# Substitutions in a minibinder against a VapC family toxin

The target is a type II toxin-antitoxin system VapC family toxin from Brevundimonas faecalis.

Target sequence: MTPDRFVVDASVLGAAFFNEADSEKARAFLRRGPSLIAPDLLQLQIAEIAAGKIRRQEASIEVGRRATDMVTEFVQRLTPMGALTTQAFDLAARHQMPIQDAVYLALAEAEGCILITLDQSLARAASAAGLGALVQPLEE

Starting minibinder: MKKLTKKEKVEAIADYFWENFGPMLGIKLQYIVARGLKEKDKEEAVKRVKKGVKIILDYAKKENPKLDKEELEEILEDVVDYVEEYYDKLEKKQ

Co-folded model of the target and the binder:
């Protein structure tokens, strides 16, 4: 029996929405139709990625707005960040990881779901914290 | 010439969105169809797919207001037909 619900982070959707080295990996993952959940932080992080690409003239404002709006079309549930913040703080403080990464790990732990990510530093931080079983880097 | 299957028609529609509106709309169509094929029954699948395709068509129409309404309705119909065919074949095998 294969799990069909995953937590997904901004690295995956960003690669799928914009032209990046990992775009084909991210797009193939989405084409399989996985059931996705995420903290509501995800939409802000996609907007931040889009803003950076616009600043570097790698995307138009129209593309960035579309990417930001489309997040909710791929994610079945966005969990309010406030519901995760205390657990995320405890993880971040104990394991010296960025609080934004800890929010995703907190959700994965709370839901019993695997976090899918293209962010290798997040995957390494989770492994170092003894939470490696909660994270699956998106494969080649 | 060879007649397209319903699946092949949907694949052509996804290519059309990819080529004319960029990867986000093409991937969204593929995602919606894949999600629809994982629903508990045909009625829920059709509901999800209609909702998702209509959102894509709204984006496309906003970007190109000259898109023919009948073509947009045909796209929705073709996607729904494929999803219905999929579930009809599953019921036949039981």
């Amino acid at each position: 029996m294969t799990p069909d619900r995953f937590v997904v982070d901004a690295s995956v959707l960003g690669a799928a929405f914009f032209n990046e080295a990992d775009s084909e990996k991210a797009r193939a993952f989405l084409r399989r139709g996985p059931s996705l959940i995420a903290p509501d932080l995800l939409q802000l992080q996609i907007a931040e990625i889009a803003a950076g690409k616009i600043r570097r003239q790698e995307a138009s404002i129209e593309v960035g707005r579309r990417a930001t709006d489309m997040v909710t079309e791929f994610v079945q549930r966005l969990t309010p960040m406030g519901a995760l913040t205390t657990q995320a703080f405890d993880l971040a403080a104990r394991h010296q990881m960025p609080i934004q990464d800890a929010v995703y790990l907190a959700l994965a732990e709370a839901e019993g779901c695997i976090l899918i990510t293209l962010d290798q530093s997040l995957a390494r931080a989770a492994s170092a914290a003894g939470l490696g079983a909660l994270v699956q880097p998106l494969e080649e | 010439m060879k007649k397209l299957t319903k699946k092949e028609k949907v694949e052509a529609i996804a290519d059309y969105f990819w080529e004319n509106f960029g990867p986000m709309l093409g991937i969204k169509l593929q995602y919606i169809v894949a999600r629809g094929l994982k629903e508990k029954d045909k009625e829920e699948a059709v509901k999800r797919v209609k909702k998702g395709v209509k959102i894509i068509l709204d984006y496309a129409k906003k970007e190109n207001p000259k898109l023919d309404k009948e073509e947009l309705e045909e796209i929705l119909e073709d996607v729904v037909d494929y999803v219905e065919e999929y579930y009809d074949k599953l019921e036949k095998k039981q």

All structures and binding effects described here are computed predictions, not measurements.

## A34->E + R35->H

Binder A34 grazes target R31, R32 and G33, while binder R35 hydrogen-bonds to the G33 backbone and lies against S35. Predicted binding is sharply reduced, and the starting design remains the running best. E34 meets target R32 and H35 keeps the G33 bond, but binder K38 loses its hydrogen bonds to the target backbone, a possible cause.

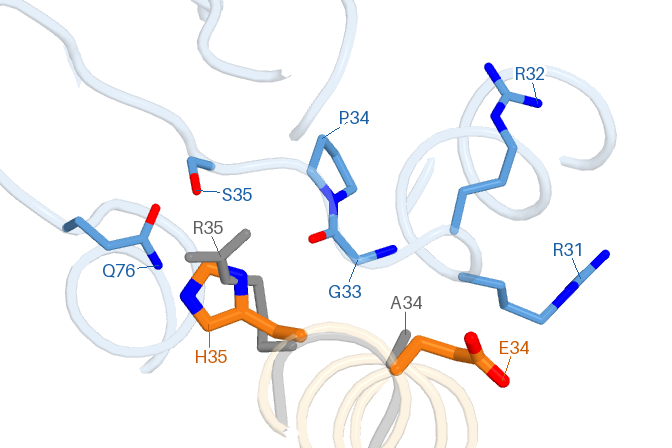
A34->E + R35->H near target R32, G33 and S35, with old side chains gray, new ones orange and target residues blue. Here and below, any dashes link polar atoms that lie close in one sampled model; a bond that most other predictions lack is treated as absent in the text.

## Y31->Q

Binder Y31 covers target G33, P34 and F74, hydrogen-bonding to Q76 and the P34 and F74 backbones. With glutamine, predicted binding is unchanged, so tyrosine stays. Q31 retains only the interactions with target F74, suggesting that the ring is dispensable.

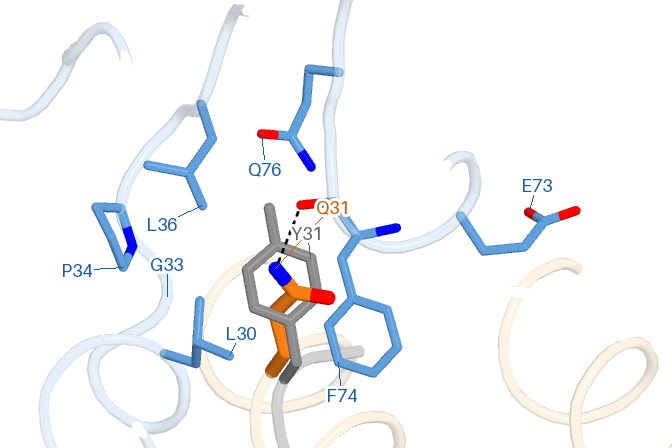
Y31->Q near target P34, F74 and Q76.

## Q30->L + R35->Y

Binder Q30 rests against target R31, and binder R35 bonds to the target's G33 backbone. The mutant underperforms in silico and is dropped. L30 preserves the R31 contact, whereas Y35 reaches target Q76 but forfeits the G33 bond. That loss may matter, though neither substitution is tested alone.

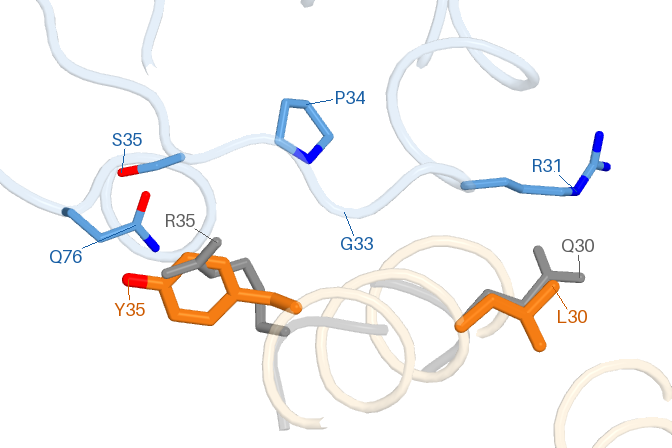
Q30->L + R35->Y near target R31, G33 and S35.

## L25->F + I56->L

Binder L25 only brushes target M70, and binder I56 has no consistent contact with the target. The pair is predicted to be helpful and joins the running best. F25 lies against target R66 and M70, and L56 grazes M70. Binder M24 also gains contact with M70 as binder K28 loses it, and binder Y59 bonds to the target's D69 backbone. Fuller burial of the hydrophobic methionine is a plausible reason, but the credit cannot be divided.

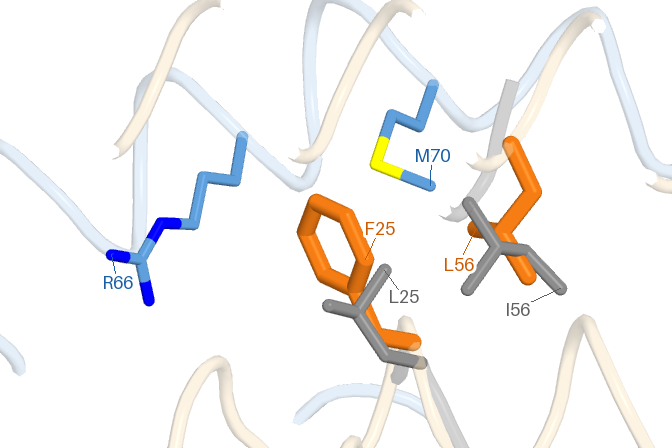
L25->F + I56->L near target R66 and M70.

## M24->W

Binder M24 nestles among target F17, R66, A67 and M70. The tryptophan mutant is predicted to bind more weakly and is discarded. W24 reaches target F74 but leaves R66 and A67, and binder W18 loses target R27. The rigid indole is probably too bulky for this site.

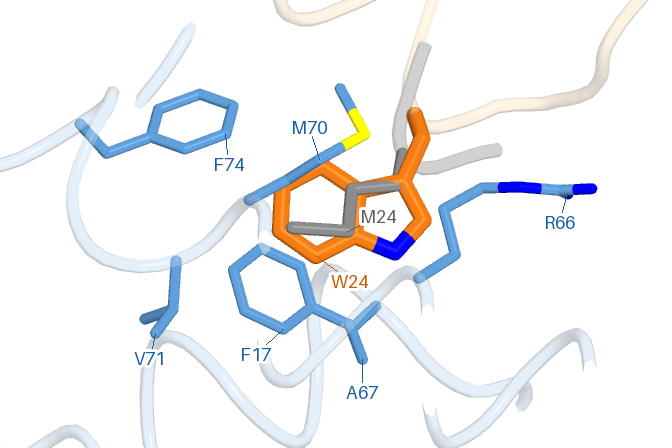
M24->W among target F17, R66, A67, M70 and F74.

## F21->Q + K38->S

Binder F21 makes a backbone hydrogen bond to target R66. In the running best, binder K38 forms a salt bridge with target D4 and bonds to the R32 and G33 backbones. The combination is expected to hurt badly and is rejected. Q21 keeps its bond, but S38 no longer engages the target. Contacts of binder F25, I55 and Y59 with target M70, E73 and D69, respectively, also disappear, suggesting wider disruption.

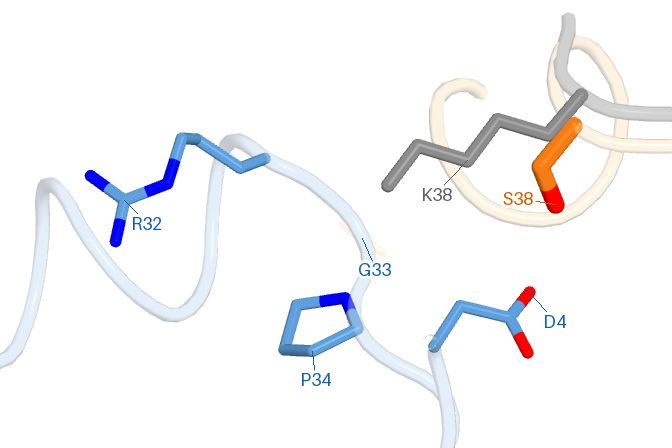
K38->S near target D4, R32 and G33.

## A34->E

This mutant changes only binder A34, which skims target R31 to G33. Predicted binding is reduced, and alanine is kept. E34 presses against target R32 and G33 without forming a salt bridge. A larger, acidic side chain may sit poorly so near backbone carbonyls.

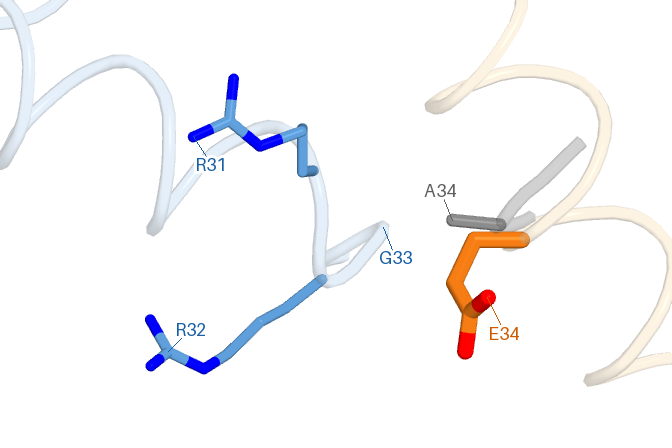
A34->E beside target R31, R32 and G33.

## R35->V + L56->F

Binder R35 now pairs with target D4 as well as bonding to G33, and binder L56 lightly touches target M70. The mutant is predicted to bind far more weakly and is set aside. V35 keeps only a nonpolar contact with G33, F56 does not engage the target, and binder I55 and Y59 lose contacts with target E73 and D69. Both lost polar interactions and crowding by F56 could contribute.

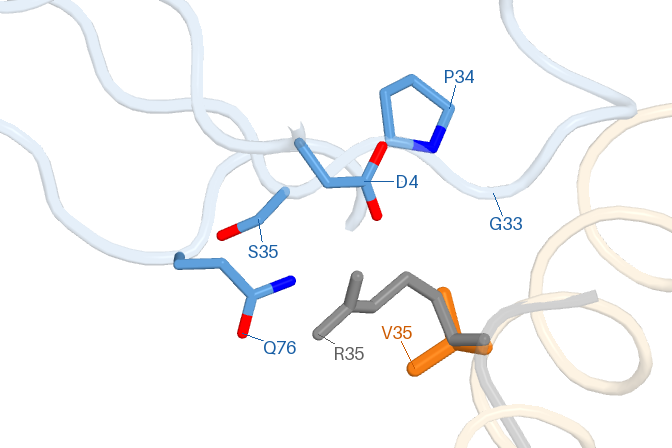
R35->V near target D4, G33 and S35.

## K38->S

Binder K38, which links target D4 to the R32 and G33 backbones, is replaced alone. Serine is predicted to be harmful, so lysine stays. S38 loses these interactions, and binder R35 also loses its salt bridge to D4. Serine presumably lacks the necessary reach and charge. The penalty is smaller than with F21->Q included, implying that binder F21 contributes too.

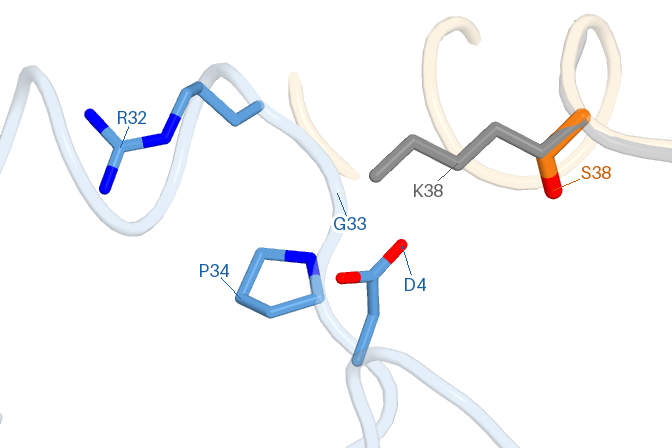
K38->S near target D4, R32 and G33.

## K28->R + R35->K

Binder K28 lies against target E73 and F74 and bonds to the E73 backbone, while binder R35 engages target D4 and G33. The mutant underperforms in silico and is not retained. R28 gains a salt bridge with E73, but K35 gives up D4 and G33 for target S35 and Q76. Positive charge alone may not replace arginine's reach and bonding geometry, although the two effects are not separated.

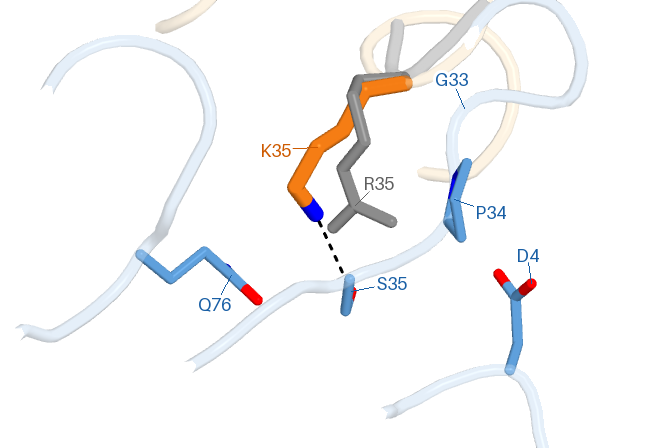
R35->K near target D4, G33, S35 and Q76.

## K38->Y

Tyrosine replaces binder K38, the partner of target D4, R32 and G33. The substitution is expected to hurt and is dropped. Y38 touches target P3 and G33 and keeps the R32 bond, but both binder salt bridges to D4 vanish. As with serine, the missing charge is a likely cause.

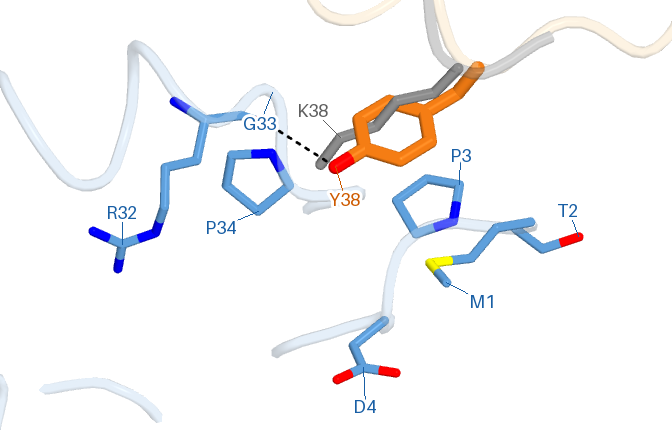
K38->Y near target P3, D4, R32 and G33.

## M24->I

Isoleucine replaces binder M24 amid target F17, R66, A67 and M70. Predicted binding is improved, and the mutant becomes the running best. I24 keeps all these neighbors, while binder I27 gains target A16 and binder Y59 hydrogen-bonds to target E73. A compact, branched side chain may let the surrounding surfaces fit more closely than methionine or tryptophan does.

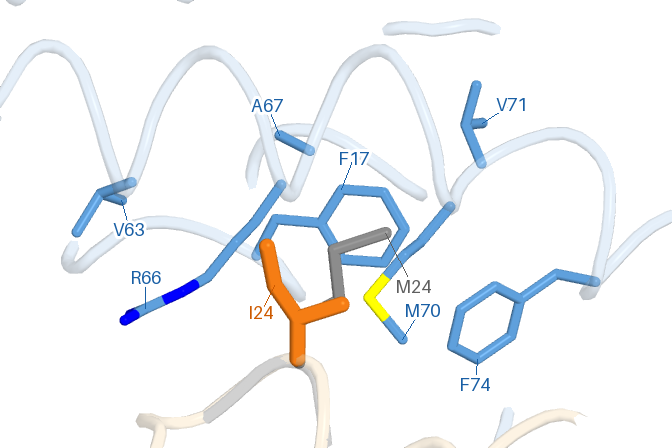
M24->I among target F17, R66, A67 and M70.

## Y31->R

Binder Y31 still bonds to target P34, F74 and Q76. Arginine is predicted to be harmless, but offers no advantage and is not adopted. R31 of the binder preserves these bonds, adds one to the target's L30 backbone and touches target L36, while binder R35 loses its D4 salt bridge. Gains and losses may cancel at this tolerant position.

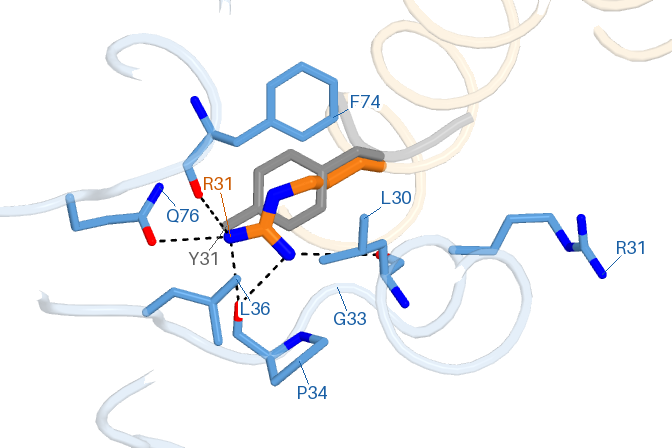
Y31->R near target L30, P34, L36, F74 and Q76.

## K28->M

Binder K28 sits against target E73 and F74, with a hydrogen bond to the E73 backbone. The methionine mutant is predicted to bind more tightly and becomes the running best. M28 keeps both neighbors without the bond. An uncharged chain probably costs less to bury beside the F74 ring, even with a glutamate nearby.

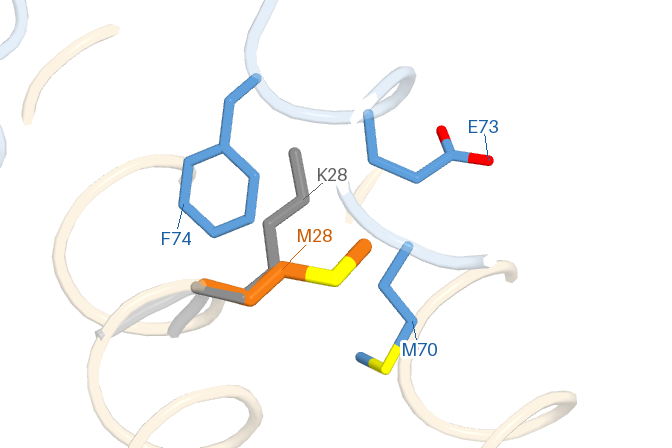
K28->M beside target E73 and F74.

## P23->I

Binder P23 makes glancing contact with target A16, F17 and R27. Predicted binding is essentially unchanged, and proline remains. I23 settles against target R27 while binder W18 loses it, so one contact may simply replace another.

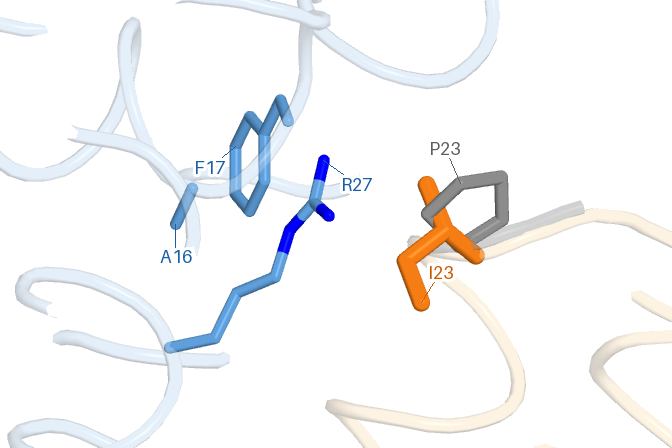
P23->I near target A16, F17 and R27.

## A34->W + R48->Y

Binder A34 borders target R31 to G33, and binder R48 hydrogen-bonds to target Q76. The pair is predicted to be harmful and is rejected. Y48 keeps the Q76 bond and W34 leans on target R31, but binder R35 loses its G33 bond and binder Y31 loses target L30. Crowding at position 34 would fit the glutamate result, though R48->Y may share responsibility.

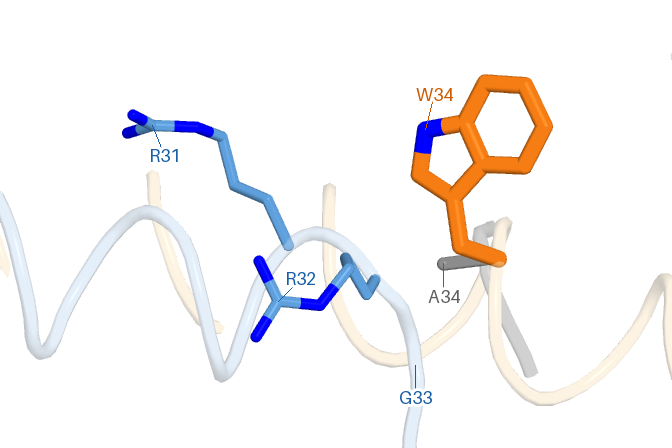
A34->W beside target R31, R32 and G33.

## Final design

The best design carries M24->I + L25->F + K28->M + I56->L. Its modelled interface is confident, and it is predicted to bind much more tightly than the starting design.

Final sequence: MKKLTKKEKVEAIADYFWENFGPIFGIMLQYIVARGLKEKDKEEAVKRVKKGVKILLDYAKKENPKLDKEELEEILEDVVDYVEEYYDKLEKKQ

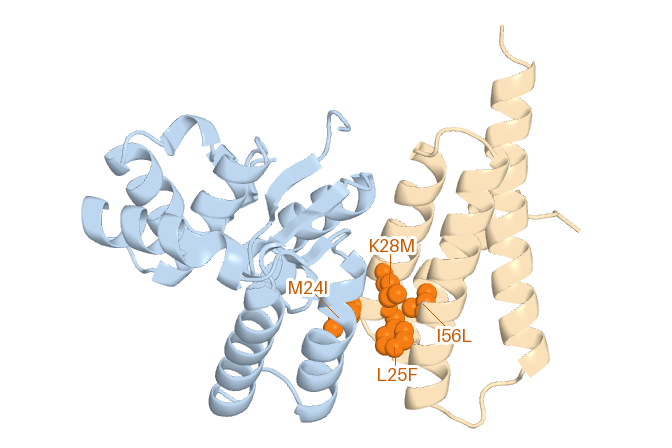
The final complex, with the target pale blue, the binder pale orange and side chains that differ from the start as orange spheres.

## What the target wants

The predictions favor a nonpolar surface, formed by binder positions 24, 25, 27 and 28, over target F17, A67, M70 and F74. Isoleucine suits 24, where tryptophan appears too large, and methionine is preferred to lysine at 28. F25 is favored together with L56, and F21 seems worth keeping.

Target D4 and the R32 and G33 backbones favor long, positively charged hydrogen-bond donors. The evidence is direct for binder K38 and weaker for R35, whose replacements all underperform in silico but never occur alone. Nearby, position 34 is best left small, avoiding glutamate and probably tryptophan.

Binder positions 23 and 31 tolerate the alternatives tried. Binder R48, Y59 and E63 supply polar contacts to target Q76, E73 and R66, respectively, but their individual value is untested. Overall, the predictions favor refining the hydrophobic patch while preserving the basic side chains that face target D4 and G33.